Designing a minibinder against a CopG family ribbon-helix-helix protein

The binder covers an extended strand and the two helices that follow it in its target, a bacterial ribbon-helix-helix protein of the CopG family. It has 72 residues, and lays one strand alongside the target's while its three helices fold around the rest of the site. All structures and effects described here are computed predictions, plausible but unverified by measurement.

Target sequence: MTRSTKAERAQQLNAARGLLQRHVALPEAVQRLSREFDLSERQAYRYLEEASQLDRPVEVTEPTVPITLKLPPSTVERLRKYARSSGLTIGAIVTGALNAFLGALKKHG

Starting binder: HNEEYLEELTLELPKEKIEQLSEEEFEAFPELIQVFLEKAEGKSPDNFEEDAELYADETVERYMKRKAAENQ

Co-folded model of the target and the binder:
């Protein structure tokens, strides 16, 4: 089973939330969500249930590109260790760091 | 012949965010990664996003000071 990316999950949850806000009946909402995102009916239902608990839309992640970073070997080793202990992918860790870096640059710029 | 050996790590990163970085800022971004990993050692990863934000302010201050000194 392939795990959804953060962007795919956010899009699916926002679509589910939109169906609930428009008061689409649950059987029809499940069918629409399943067809749109190629989900099983059980997964579509789970997204609708999760979306019903949201107060706000989930932010959709931007498209990505391959970027090569040059890091000291000790830093790469620590990054791999942190990924293993956290359950996060290395890409997710670095993306989170990138978001924080940009935010800090804007505050200090 | 250089004393610093660097590993290359290719990752899928958000395009528009990478494009917001200047060349100098992009070269400094690995420093944030290093600072975060040093400070996060032994800490719960459940607070990853909050910890990243906390350490980013410190890292940017160091980067700005170093950049000013290097560019004299």
């Amino acid at each position: 089973m392939t795990r959804s990316t953060k962007a795919e999950r956010a899009q699916q949850l926002n679509a589910a939330r939109g169906l609930l806000q428009r008061h689409v009946a649950l059987p029809e909402a499940v069918q629409r969500l399943s067809r749109e995102f190629d989900l099983s009916e059980r997964q579509a239902y789970r997204y609708l249930e999760e979306a019903s608990q949201l107060d706000r839309p989930v932010e959709v992640t931007e498209p990505t590109v391959p970027i090569t970073l040059k890091l000291p070997p000790s830093t790469v080793e620590r990054l791999r260790k942190y990924a293993r202990s956290s359950g996060l992918t290395i890409g997710a860790i670095v993306t989170g760091a990138l978001n924080a870096f940009l935010g800090a640059l804007k505050k200090h710029g | 012949h250089n004393e610093e050996y660097l590993e290359e790590l290719t990752l899928e990163l958000p395009k528009e965010k990478i494009e917001q970085l200047s060349e100098e800022e992009f070269e400094a971004f690995p420093e944030l990664i290093q600072v975060f990993l040093e400070k996060a050692e032994g800490k719960s990863p459940d607070n990853f996003e909050e910890d990243a934000e906390l350490y980013a302010d410190e890292t940017v201050e160091r980067y700005m000071k170093r950049k000013a000194a290097e560019n004299q």

Every substitution is in the binder. Each mutant is built from, and compared with, the best design so far, called the incumbent.

1. Y5→E with E12→P leaves predicted binding about level. Binder Y5, in a loop, rests on target P73, which glutamate only grazes. On the strand, proline gives up E12's hydrogen bond to target T64 and most of its contact with P66. These contacts appear dispensable, and the starting design remains the incumbent.

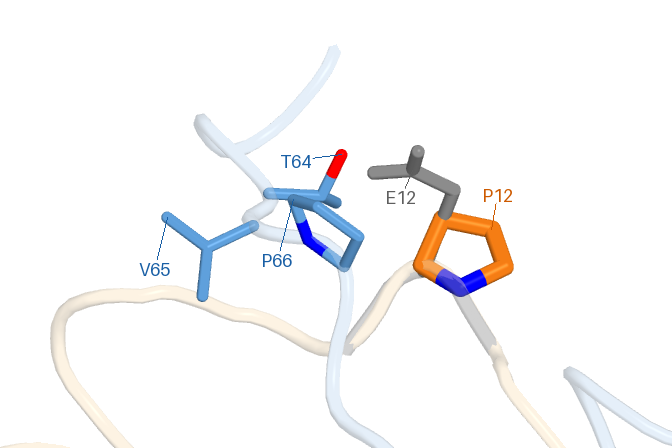
E12→P beside target T64, V65 and P66, with the old side chain gray, the new one orange and target residues blue. Each close-up shows one of several predicted models, with close polar atoms joined by dashes; the description keeps to bonds found in a majority of the models.

2. Bearing K15→L and I18→V in its first helix, the binder is predicted to bind with much the same strength. Position 15 keeps its backbone hydrogen bond to target P63 and its contact with V65. The smaller V18 retains target I67 and trades L98 for V65, apparently an even exchange. Neither substitution is kept.

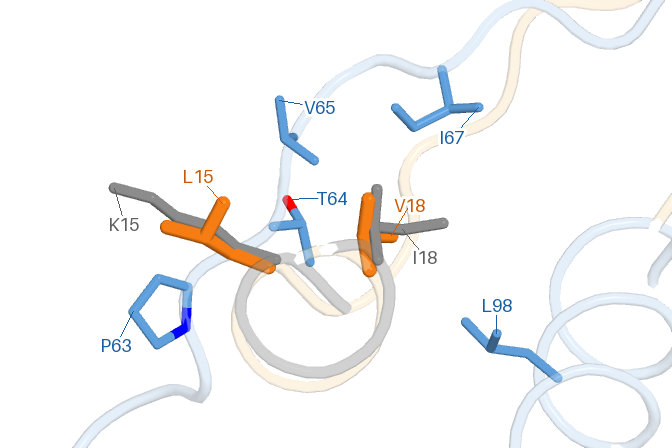
K15→L and I18→V with target P63, V65, I67 and L98.

3. The L32→F mutant's affinity is estimated to be higher than the incumbent's. Both side chains lie against target A97 and F101 from the second helix, but the aromatic ring probably fills this nonpolar space better. Nearby, binder I33 shifts from target V94 to L71, and binder E41 gains a salt bridge with target R78. This mutant becomes the incumbent.

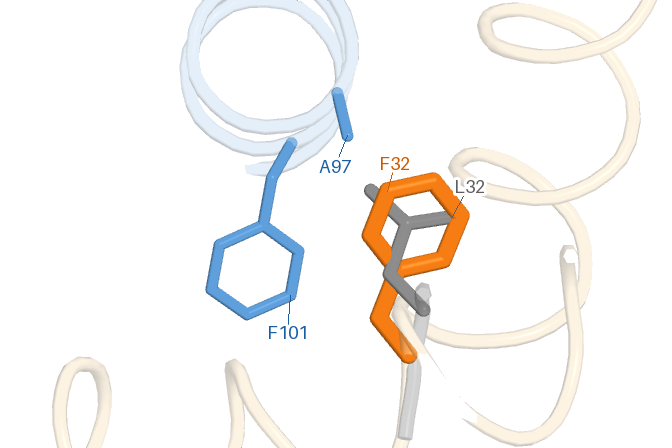
L32→F with target A97 and F101.

4. If L11→K is introduced, the predicted verdict is little change. The strand's backbone bond to target I67 survives, and the side chain still meets I90 while exchanging V94 for G91. Lysine's long hydrocarbon stem may stand in for leucine. The incumbent stays.

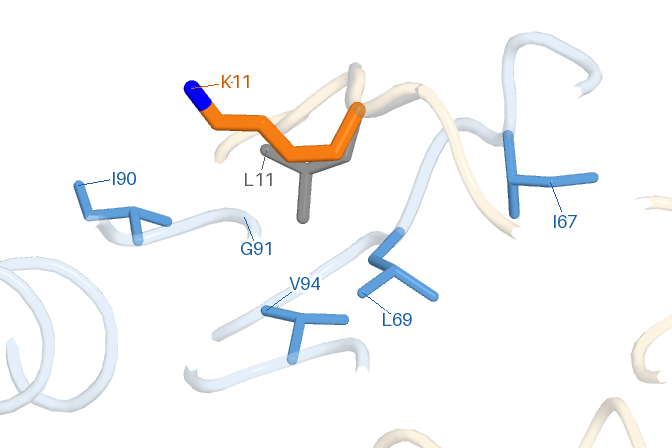
L11→K with target I67, I90, G91 and V94.

5. For F48→Q, the predicted outcome is a loss of affinity. From the third helix, F48 nestles among target Y82, L88, I93 and G96. Glutamine holds only Y82, and although it forms a hydrogen bond there, binder F36 and P45 lose touch with that tyrosine. A polar bond seems a poor substitute for filling a hydrophobic pocket, and F48 is retained.

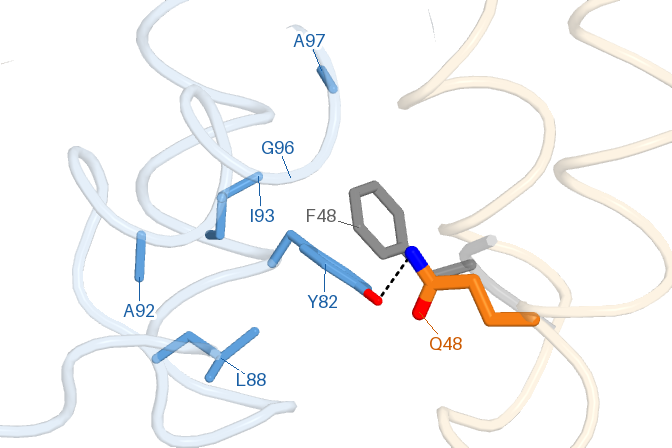
F48→Q with target Y82, L88, I93 and G96.

6. K17→D moves predicted binding in neither direction. Aspartate in the first helix still touches target L98 and L102 but no longer reaches N99. Neither that contact nor the positive charge appears necessary. The substitution is set aside.

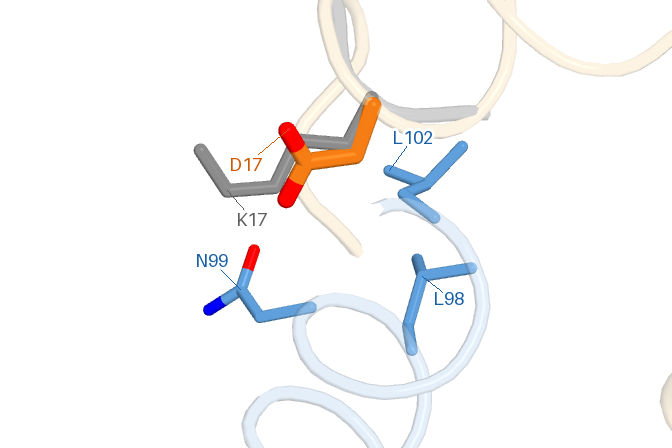
K17→D with target L98, N99 and L102.

7. With E8→S, the binder is expected to hold the target about as strongly as before. Glutamate lies across target T68 and K70, whereas serine leaves T68 and hydrogen-bonds to K70. Either polar side chain seems to suit this strand position, and the incumbent stands.

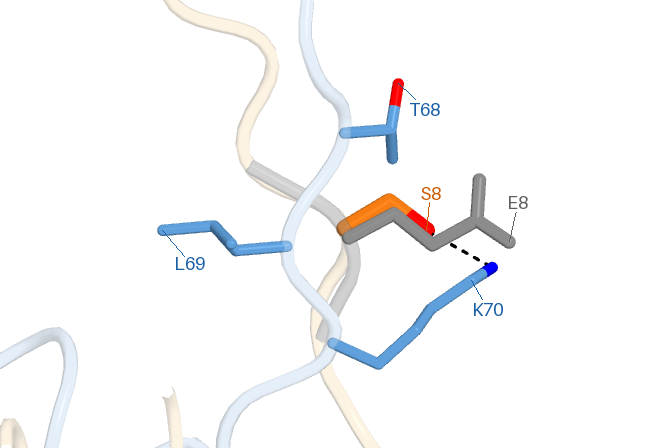
E8→S with target T68, L69 and K70.

8. The estimated affinity of the L9→F, K17→E mutant is close to the incumbent's. F9 preserves the backbone bond to target L69 and adds side-chain contacts with L69, L71, V76 and L79. E17 loses target N99 and brings its negative charge near target E62. Better packing and repulsion may cancel, or both may matter little. Neither substitution is kept.

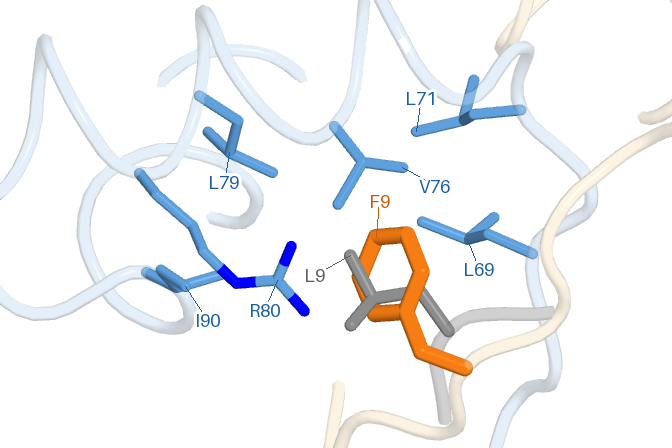
L9→F with target L69, L71, V76 and L79.

9. When E7→I and E61→K are introduced together, the model's verdict is improved binding. On the strand, I7 keeps the backbone bond to target L71 and gives up a salt bridge with R80, but now covers P73 as well as V76. In the third helix, K61 settles against target H108, which E61 only brushes. Isoleucine plausibly suits its nonpolar neighbors, though the credit cannot be divided. Both substitutions enter the incumbent.

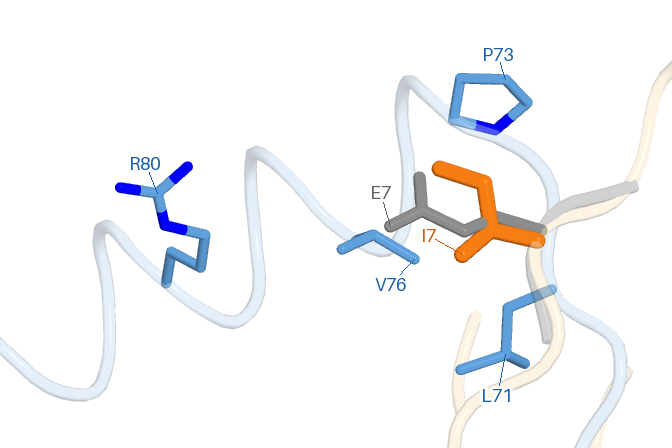
E7→I with target L71, P73, V76 and R80.

10. The prediction for F29→S is a large loss of affinity. F29 projects from the second helix into a hydrophobic cluster of target L69, V94, A97, L98 and F101, while serine scarcely reaches L69 and L98. Binder K17 and I18 also lose target L98, and binder F32 loses A97. Removing the ring probably hollows out the core of the interface, so F29 stays.

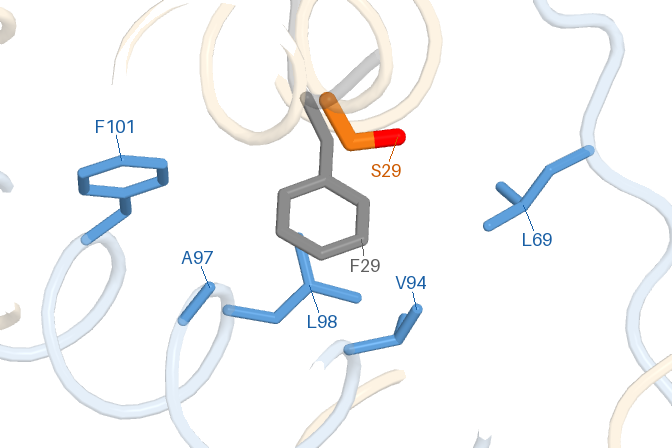
F29→S with target L69, V94, A97, L98 and F101.

11. A52→Y sends predicted binding downward. Alanine in the third helix only skims target A100, and tyrosine makes fuller contact. Elsewhere, some contacts form, but binder I33 loses target L71, binder F36 loses Y82, and binder E38 loses its salt bridge with R78. The bulky ring may nudge the binder out of position, and it is not adopted.

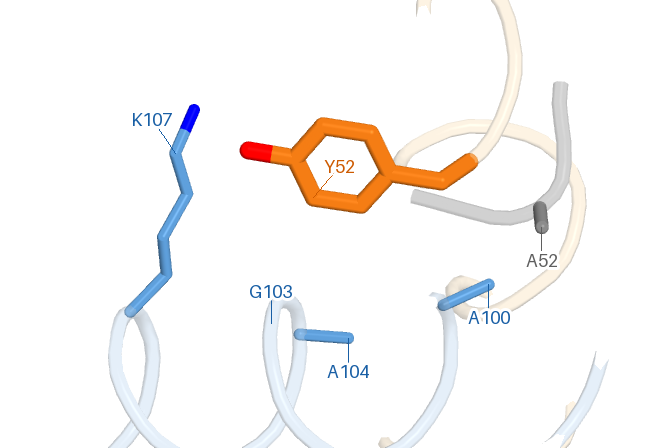
A52→Y with target A100, G103, A104 and K107, the old binder laid onto the new pose.

12. Carrying P14→Y, the binder has essentially unchanged predicted affinity. At the end of the strand, tyrosine keeps proline's contacts with target E62 and T95 and adds T64. Extra contact with this polar edge seems to earn little, and the incumbent stays.

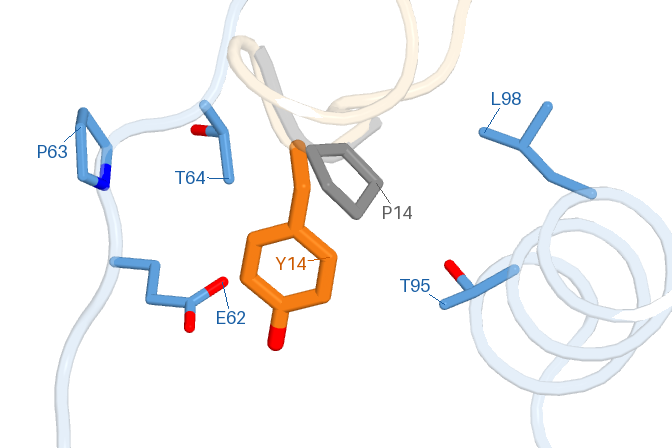
P14→Y with target E62, T64 and T95.

13. The L13→A mutant is estimated to bind about as well as the incumbent. Alanine keeps the strand's backbone bond to target V65 and its contact with I67, but falls short of V94. Binder L11 and I18 pick up target I67 and V65, respectively, perhaps compensating. Leucine is retained.

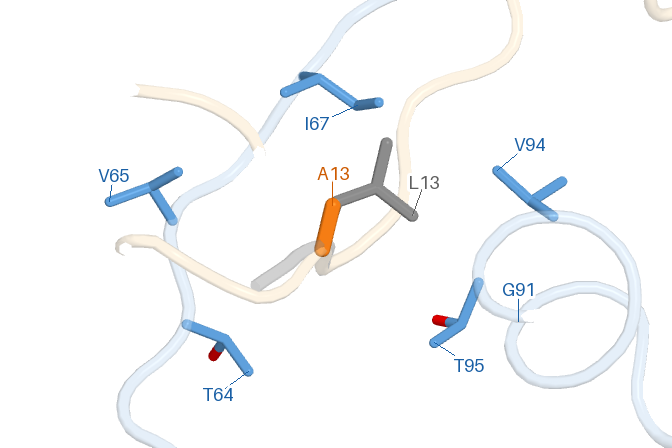
L13→A with target V65, I67 and V94.

14. If P30→E is made, predicted binding improves. Proline in the second helix sits at the margin of target L69, K70 and L71, whereas glutamate hydrogen-bonds to the backbone of K70. Binder F26, A28 and Q34 gain contacts with target L69, F101 and P72, respectively, although the salt bridge from binder E38 to target R78 goes. The new bond plausibly fastens this helix to the target's strand. This mutant becomes the incumbent.

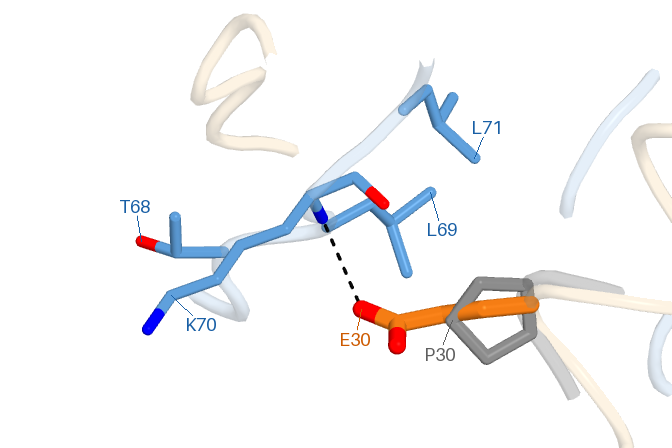
P30→E with target L69, K70 and L71.

15. For L9→E with F36→W, the computed outcome is weaker binding. E9 keeps the backbone bond to target L69 and gains a salt bridge with R80, but puts a charge in nonpolar surroundings. In the second helix, W36 contacts target I93 in place of Y82, and binder L37 and A40 lose Y82 too. Either substitution could be responsible, and neither is kept.

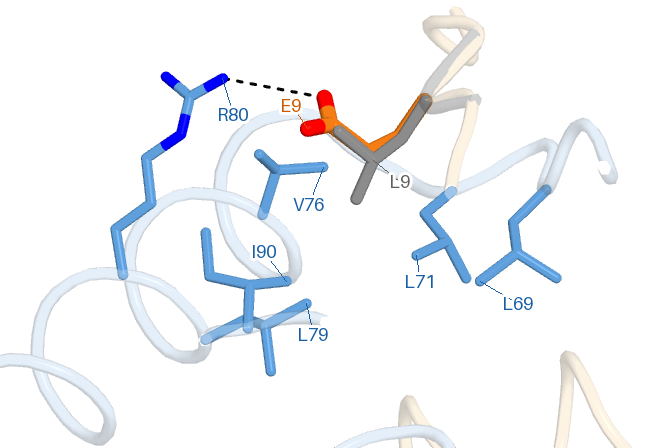
L9→E with target L69, L71, V76, L79 and R80.

16. L13→V with A52→G takes predicted binding sharply downward. V13 keeps the backbone bond to target V65 and the contact with I67, exchanging V94 for L98. G52, like alanine, hardly meets target A100, while binder F36 loses target Y82. These modest shifts do not explain so large a drop. Glycine may destabilize the third helix, but neither substitution is tested alone. Both are discarded.

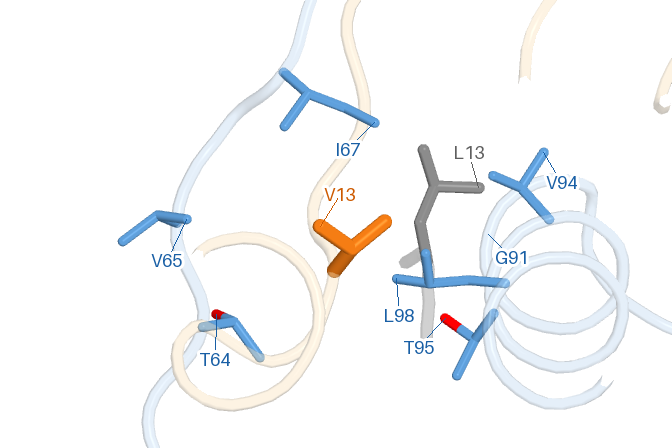
L13→V with target V65, I67, V94 and L98.

The best design overall is mutant 14, which carries E7→I, P30→E, L32→F and E61→K and is predicted to bind far better than the starting design, in a confidently modelled complex.

Final binder: HNEEYLIELTLELPKEKIEQLSEEEFEAFEEFIQVFLEKAEGKSPDNFEEDAELYADETVKRYMKRKAAENQ

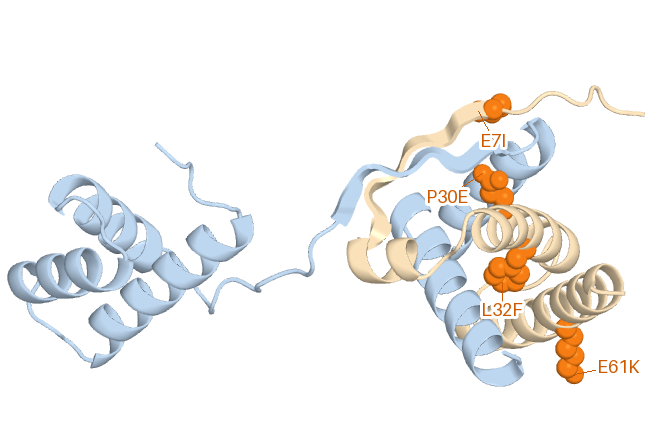
The whole final complex, with the target pale blue, the binder pale orange and the side chains that differ from the start as orange spheres.

Against this target, the predictions favor a binder strand paired through its backbone with target V65, I67, L69 and L71, backed by well-fitted hydrophobic side chains. Binder position 29 wants a large nonpolar group such as phenylalanine for the cluster around target V94, L98 and F101. Phenylalanine also suits position 32, against target A97 and F101, and position 48, among target Y82, L88 and I93. Glutamate at 30 is favored for reaching the backbone of target K70, and I7 and K61 are favored as a pair. Binder positions 5, 8, 11, 12, 14, 15, 17 and 18 tolerate the replacements tried, as does 13 for alanine.

The predictions argue against polar replacements for the rings at 29 and 48, bulk at 52, and the pairs E9 with W36 and V13 with G52. Several mutants with weaker predicted binding loosen the second helix's contact with target Y82, which therefore seems worth preserving.